Researcher: The target is a DUF982 domain-containing protein from Phyllobacterium: MRRLRFESVTVETRHVGRYRVIASVDAAADFLAHDWPTEKGPIHLRARIACLDALENALSADEAREAFIEAAKESGILIRDDR

The starting antibody Fv, numbered sequentially along each chain, is: VH: EVQLVESGAEVKKPGSSVKVSCKASGGTFSNYIDTWVRQAPGQGLEWVGGFLNIIGIPNYAQKFQGRVTITADESTSTAYMELTSLTSEDTAVYYCARVIHTAEELKYPWGQGTLVTVSS VL: DIQLTQSPSSLSASVGDRVTITCQASQDISFSLNWYQQKPGKAPNLLIYDADILKTGVPSRFRGSGSGTDFTFTISSLQPEDIATYYCQQGYDSIFTFGQGTRLEIK

Predicted complex (target, then binder):
Amino acid sequence: MRRLRFESVTVETRHVGRYRVIASVDAAADFLAHDWPTEKGPIHLRARIACLDALENALSADEAREAFIEAAKESGILIRDDR
Amino acid sequence: EVQLVESGAEVKKPGSSVKVSCKASGGTFSNYIDTWVRQAPGQGLEWVGGFLNIIGIPNYAQKFQGRVTITADESTSTAYMELTSLTSEDTAVYYCARVIHTAEELKYPWGQGTLVTVSS
Amino acid sequence: DIQLTQSPSSLSASVGDRVTITCQASQDISFSLNWYQQKPGKAPNLLIYDADILKTGVPSRFRGSGSGTDFTFTISSLQPEDIATYYCQQGYDSIFTFGQGTRLEIK
């Protein structure tokens, strides 16, 4: 499976003081689906859809990255986007 | 390419401390983790801890919690690992490494290693 | 901390043989597993990251596979220069861990 790499995004995890570095659409999709540390809002769903669309070549990796960042902001887990 | 150069070998007495430096050159990245890995003679690799540059959040292996401090000085591009209350079991080569996630690939340069010998 | 168990701890094989090393994680780490080669007296060298992606410049005889808890590293046709110790390492969270290593020798 193609990873669709992008400039990394760092997020908080369920464990206080630990972080995860997300550098691909596959990693973002997995984190959204299985490891999201807080309540899932409407932007979380949009990010999941964006990641699936990117894996189907219907959206760019960078567009999925932006959607992931917005979900991380909604949930207050974004540590840094790496522009 | 990023290159990491570590400080020279050290001989220490039990109960003392050691501080190893790791200077980076040859590249600029906005987000990376300065990490430290040790290897006792004839043994495997053991992760000591890491330091995320953008936030200054250190994480340590449980075994070293309370005895290790990992820091960085961005003005000199130098990372540091300090280990206290040394025993002979701390005799090892200490490697620094830098984990860099780029859009193209994972970059993971390593230093040459610093031998720390703890003996009476 | 996430534990990684490699198998076997050592093995001998002939030039041209297919070599297989496994790594098992104590919890699901998705595809966040790297493979390293370390030759005597040298720092480790990254071969494969994210379970199955070859780092630029690594020969195609090296291959990784797996996800979740079970991962496999394969050398399709062993060469004399592949004598080394091989380690798996997880980067799933900010607490990294290494497997205990697999020492590979040529018969």
């Amino acid at each position: 499976m193609r990873r669709l790499r992008f400039e990394s995004v760092t997020v908080e995890t369920r464990h206080v003081g630990r972080y995860r570095v997300i550098a691909s659409v596959d990693a973002a999709a997995d984190f959204l689906a299985h490891d999201w540390p807080t309540e899932k809002g409407p932007i979380h769903l949009r990010a999941r859809i964006a990641c699936l669309d990117a894996l189907e070549n219907a959206l760019s990796a960078d567009e999925a990255r932006e959607a992931f960042i917005e979900a991380a902001k909604e949930s207050g887990i974004l540590i840094r986007d790496d522009r | 390419e990023v290159q990491l150069v570590e400080s020279g070998a050290e001989v220490k007495k039990p109960g003392s401390s050691v501080k190893v430096s790791c200077k980076a050159s040859g590249g600029t990245f906005s987000n990376y983790i300065d990490t430290w890995v040790r290897q006792a003679p004839g043994q495997g690799l053991e992760w000591v801890g890491g330091f995320l540059n953008i936030i200054g959040i250190p994480n340590y292996a449980q075994k070293f919690q309370g005895r290790v401090t990992i820091t960085a000085d961005e003005s000199t591009s130098t990372a540091y690992m300090e280990l206290t209350s040394l025993t002979s079991e701390d005799t090892a080569v200490y490697y620094c490494a830098r984990v860099i996630h780029t859009a193209e690939e994972l970059k993971y340069p390593w230093g040459q290693g610093t031998l720390v010998t703890v003996s009476s | 901390d996430i534990q990684l168990t490699q198998s076997p701890s050592s093995l001998s094989a002939s030039v041209g043989d297919r070599v297989t090393i496994t790594c098992q994680a104590s919890q699901d780490i998705s595809f966040s597993l790297n493979w390293y080669q370390q030759k005597p007296g040298k720092a480790p060298n990254l071969l494969i990251y994210d379970a199955d992606i070859l780092k630029t410049g690594v020969p195609s005889r090296f291959r990784g596979s797996g996800s979740g808890t079970d991962f496999t590293f394969t050398i399709s046709s062993l060469q004399p220069e592949d004598i080394a110790t091989y380690y798996c390492q997880q980067g799933y969270d900010s607490i990294f861990t290494f497997g205990q290593g697999t020492r590979l020798e040529i018969k």

Modeller: All structures and outcomes here are predicted rather than measured, so real binding may differ.

Researcher: What does VH L106P + VL Y92W do?

Modeller: VH Leu106 grazes target Arg5, while VL Tyr92 rests against target Arg20 and hydrogen-bonds to it and Asp35. The predicted loss is large. No reliable pose emerges, so a loop strained by proline or crowded by tryptophan is only a guess.

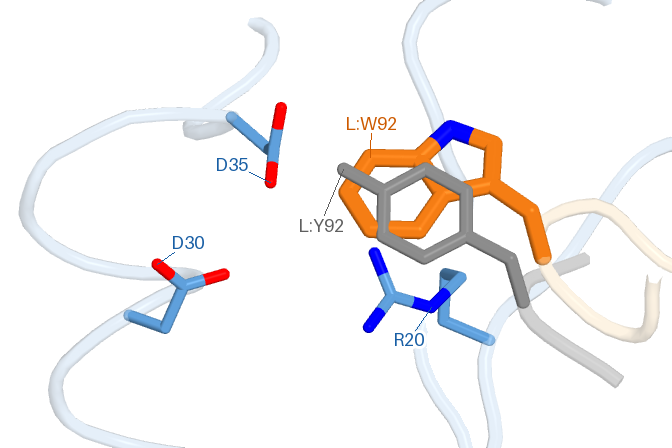
VL Y92W beside target Arg20, Asp30 and Asp35, with the old side chain gray, the new orange and target residues blue. Here and below, any dashes link polar atoms that lie close in one sampled model; a bond that most other predictions lack is treated as absent in the text.

Researcher: And VH I55L + VH E104N + VL F31S?

Modeller: VH Ile55 touches target Ile79, VH Glu104 brushes Arg5, and VL Phe31 lies against target Arg3, Asp26 and Ala27. This variant underperforms the start badly in silico. The leucine adds target Tyr19, but neither the asparagine nor the serine holds a contact. Losing the aromatic ring may contribute.

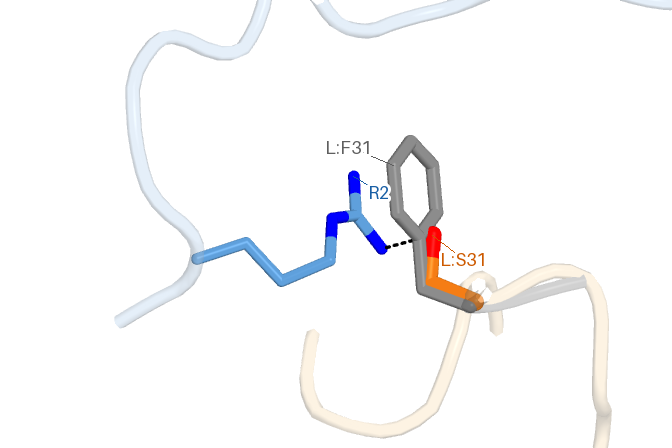
VL F31S near target Arg2, with the old binder overlaid on the new pose.

Researcher: What about VH A103I + VH E105Y?

Modeller: VH Ala103 sits against target Phe6, and VH Glu105 just reaches Arg5. The prediction is essentially level, so the start remains the running best. The pose shifts, the isoleucine loses Phe6 and the tyrosine meets target Arg83, perhaps an even trade.

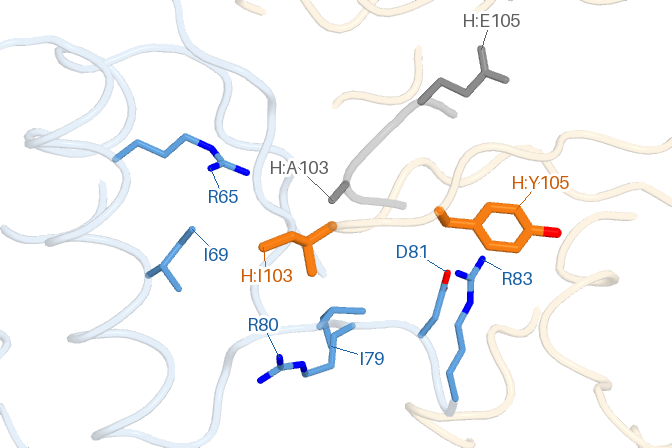
VH A103I + VH E105Y near target Arg65, Ile79 and Arg83, with the old binder overlaid on the new pose.

Researcher: How does VH N31K + VH A103L + VL S94E fare?

Modeller: VH Asn31 hydrogen-bonds to target Ser8, Thr10 and Asp82, VH Ala103 touches Phe6, and VL Ser94 pairs backbones with target Tyr19. The result is a large predicted loss. With no trustworthy pose, contacts cannot show which change is responsible.

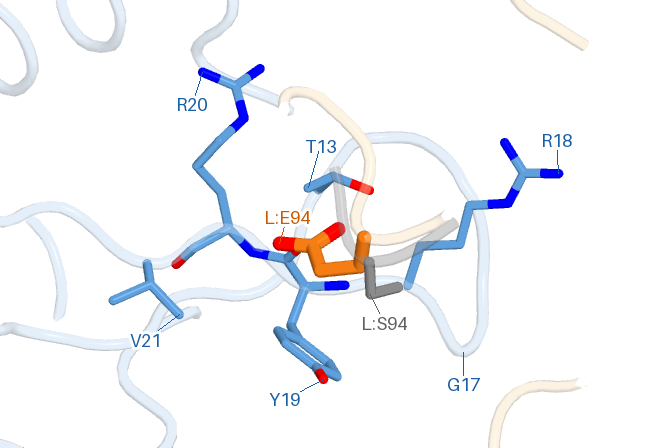
VL S94E near target Arg18, Tyr19 and Arg20, with the variant overlaid on the earlier pose.

Researcher: And VH P58A + VL Y92F + VL D93E?

Modeller: VH Pro58 has no lasting contact, VL Tyr92 bonds to target Arg20 and Asp35, and VL Asp93 forms a salt bridge with target Arg18. A large predicted gain makes this the running best. The alanine also stays clear of the target, while the phenylalanine keeps the packing and backbone bond at Arg20. The glutamate retains the bridge, touches target Thr13 and Arg20, and hydrogen-bonds to His15. Its longer reach plausibly helps, though no change is isolated.

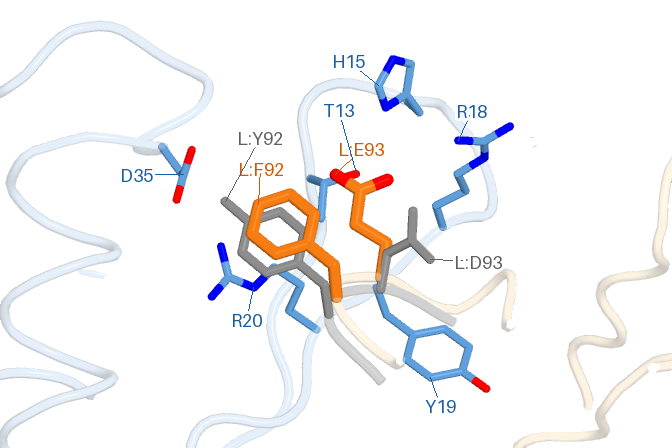
VL D93E + VL Y92F with target Thr13, His15, Arg18 and Arg20.

Researcher: From there, what does VH I54D + VL E93W do?

Modeller: VH Ile54 leans on target Ile79 and Asp81, and VL Glu93 makes the contacts just described. In silico, the variant underperforms by a wide margin. The aspartate hydrogen-bonds to target Thr10, and the tryptophan packs broadly but cannot form the Arg18 salt bridge. These contacts apparently fail to replace the lost charge pairing and isoleucine packing.

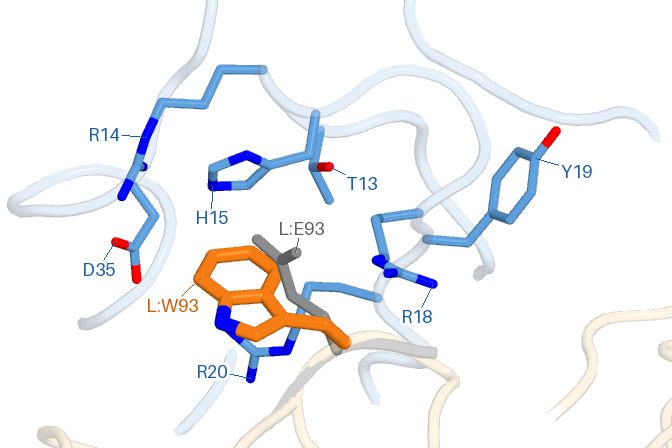
VL E93W among target Thr13, His15, Arg18, Arg20 and Asp35.

Researcher: What about VH S30R + VH E105Y + VL D50S?

Modeller: The VH Ser30 backbone bonds to target Arg83, VH Glu105 skims target Arg5, and VL Asp50 pairs with that arginine's charge. A large loss is predicted. In a shifted pose, the new arginine's backbone bonds to target Asp82, the tyrosine finds no stable partner, and the serine offers Arg5 only a backbone bond. The missing salt bridge is one likely cost.

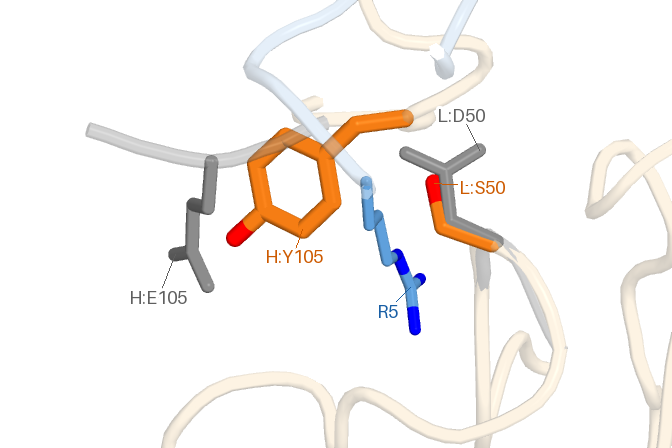
VL D50S + VH E105Y near target Arg5, with the old binder overlaid on the new pose.

Researcher: And VH N31A + VL S94M?

Modeller: VH Asn31 bonds to target Thr10, and VL Ser94 to the backbone of target Tyr19. This pair underperforms heavily in silico. The alanine only grazes target Asp82, and the methionine touches target Tyr19 and Val21 without the backbone pairing. VH packing around Tyr19 also rearranges, suggesting that bulk fits poorly here.

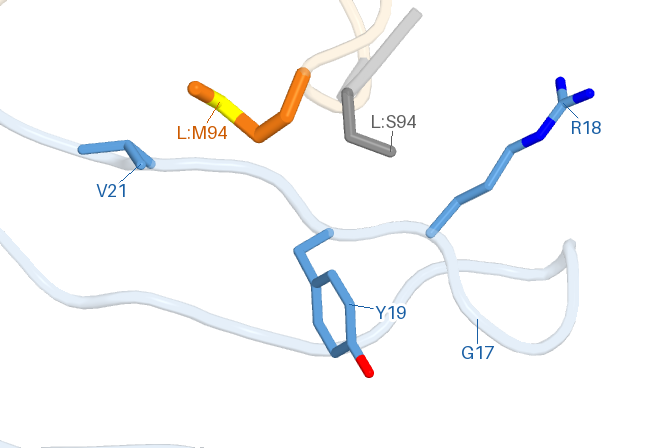
VL S94M beside target Tyr19 and Val21.

Researcher: How about VL S32L + VL I53D?

Modeller: Neither old residue consistently touches the target in the running best. The variant brings a predicted gain, and both changes carry forward. The leucine brushes target Arg20, while the aspartate forms a salt bridge with target Arg3. Another acid probably suits this arginine-rich stretch, although the leucine may contribute.

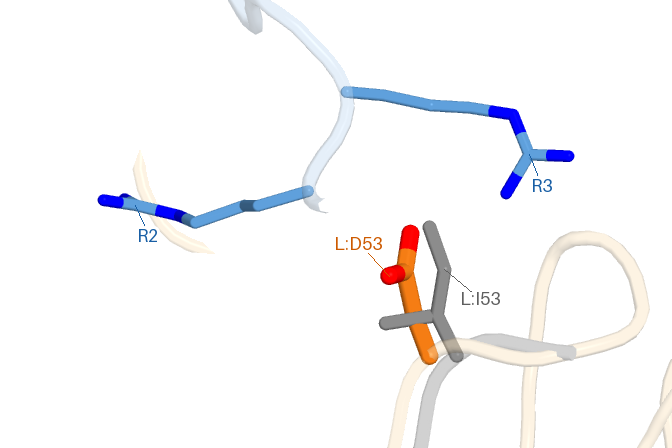
VL I53D beside target Arg2 and Arg3.

Researcher: What happens with VH L52M + VL Y49R + VL F92Y?

Modeller: VH Leu52 contacts target Tyr19, VL Tyr49 lightly touches Arg5, and VL Phe92 lies along Arg20. The predicted loss is large. The methionine keeps Tyr19 and the tyrosine regains target Asp35, but the new arginine presses against target Arg5, which loses its bond to the VH Thr102 backbone. Repulsion between like charges is a reasonable suspect.

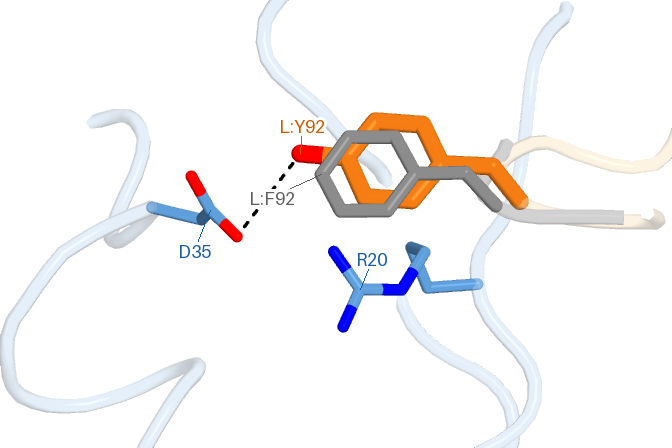
VL F92Y with target Arg20 and Asp35.

Researcher: And VH N31Y + VL Y49F + VL D53Y?

Modeller: VH Asn31 bonds to target Thr10, VL Tyr49 grazes Arg5, and VL Asp53 bridges to Arg3. The variant underperforms in silico. Both new VL rings meet target Arg5, and VL Tyr53 also covers Arg3, while VH Tyr31 scarcely reaches target Ser8 and Thr10. Aromatic packing seems a poor substitute for the polar bonds.

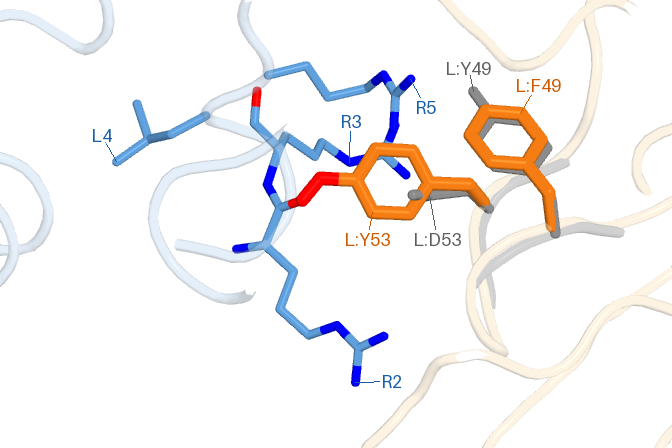
VL D53Y + VL Y49F beside target Arg3 and Arg5.

Researcher: What does VH N31K + VL F96Y give?

Modeller: VH Asn31 has its bond to target Thr10, and VL Phe96 has no regular contact. This outperforms the running best in silico and replaces it. The lysine hydrogen-bonds to the side chain and backbone of target Ser8 and forms a salt bridge with Asp81, despite target Arg65 nearby. The tyrosine stays off the target, so lysine is the likelier contributor. Its earlier appearance in a losing variant may reflect the different residues accompanying it.

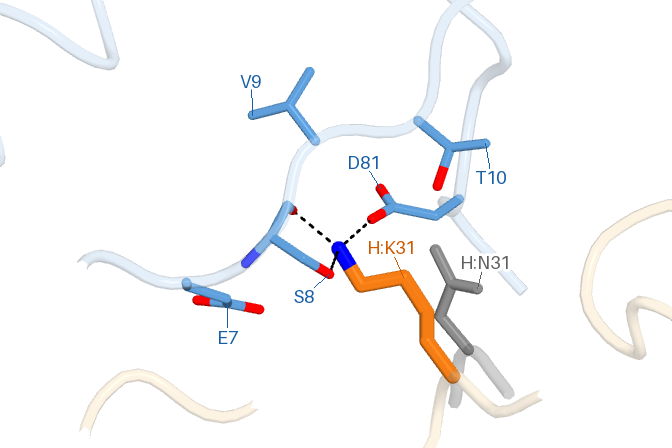
VH N31K with target Ser8, Thr10 and Asp81.

Researcher: And VH K31N + VL L32S?

Modeller: VH Lys31 holds target Ser8 and Asp81, and VL Leu32 now rests on target Arg20. Reverting both produces a large predicted loss. The asparagine bonds to target Ser8 and Thr10 without a salt bridge, and the serine lets go of Arg20. Either missing interaction could matter.

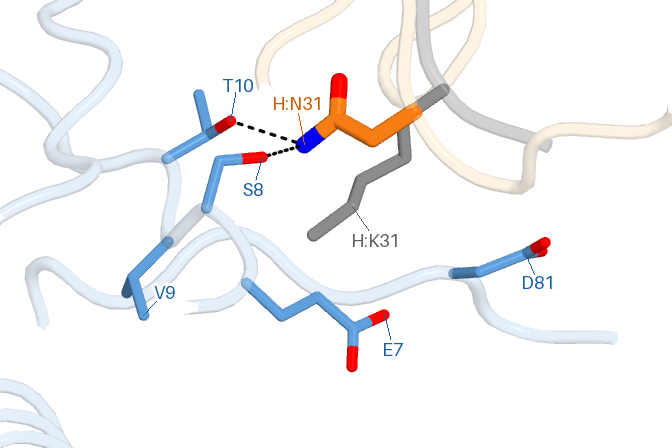
VH K31N with target Ser8, Thr10 and Asp81.

Researcher: What about VH E105Q + VL F92W?

Modeller: VH Glu105 brushes target Arg5, while VL Phe92 contacts target Arg20 and Asp35. In silico, this underperforms severely. The glutamine has no firm contact, and the tryptophan stays against Arg20 but trades its backbone bond there for one to target Val21. Several VH contacts disappear too. Both variants with VL Trp92 lose heavily, hinting that the ring is too big.

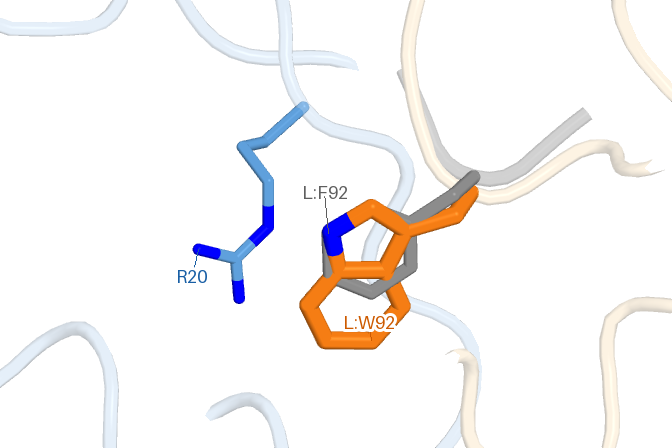
VL F92W near target Arg20, with the old binder overlaid on the new pose.

Researcher: And VL F31Y + VL I95V?

Modeller: VL Phe31 covers target Arg3, Asp26 and Ala27, and VL Ile95 touches target Arg18. The outcome is a predicted loss. Both replacements keep those partners, and the tyrosine adds hydrogen bonds to target Ser24 and the Ala27 backbone, so the contacts do not readily explain it.

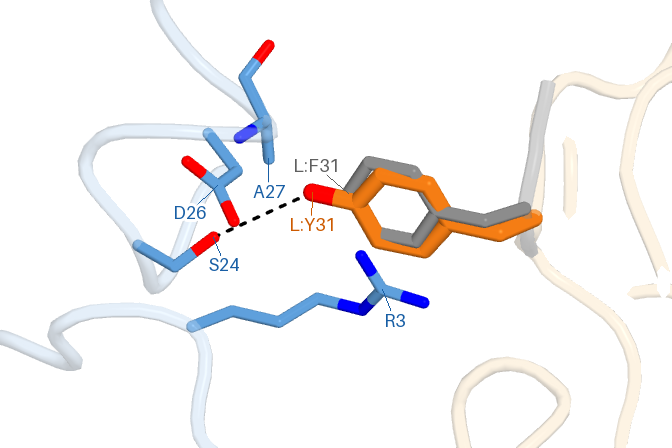
VL F31Y among target Arg3, Ser24, Asp26 and Ala27.

Researcher: Which design is best overall?

Modeller: The one carrying VH N31K + VH P58A + VL S32L + VL I53D + VL Y92F + VL D93E + VL F96Y. It shows a large predicted gain over the start, with a confidently modelled interface: VH: EVQLVESGAEVKKPGSSVKVSCKASGGTFSKYIDTWVRQAPGQGLEWVGGFLNIIGIANYAQKFQGRVTITADESTSTAYMELTSLTSEDTAVYYCARVIHTAEELKYPWGQGTLVTVSS VL: DIQLTQSPSSLSASVGDRVTITCQASQDISFLLNWYQQKPGKAPNLLIYDADDLKTGVPSRFRGSGSGTDFTFTISSLQPEDIATYYCQQGFESIYTFGQGTRLEIK

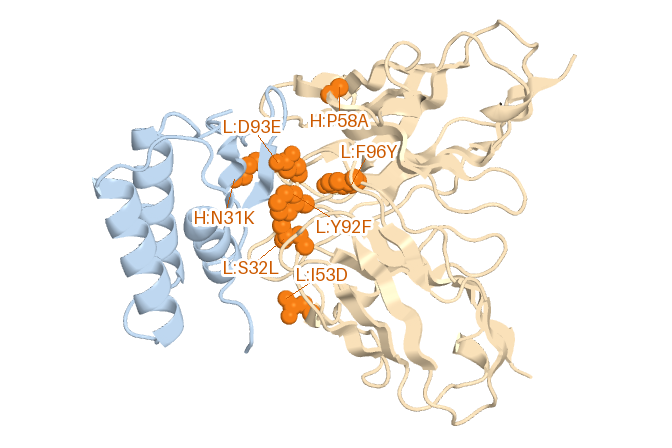
The final complex, with the target pale blue, the binder pale orange and side chains differing from the start as orange spheres.

Researcher: What does this target want from a binder?

Modeller: The predictions favor acids facing its arginines: aspartates at VL 50, 52 and 53 for target Arg3 and Arg5, and glutamate at VL 93 for Arg18, reaching Thr13 and His15 too. They also favor a small serine at VL 94, pairing backbones with target Tyr19 while VH Ile33 and Leu52 pack against that residue. VL Phe92 and Leu32 suit target Arg20, VL Phe31 suits the patch around target Ala27, and VH Lys31 reaches target Ser8 and Asp81.

They disfavor positive charge beside target Arg5, removing acids that form salt bridges, tryptophan at VL 92 or 93, long side chains at VL 94, and serine or tyrosine at VL 31. Because every variant combines changes, these preferences for single positions remain inferences.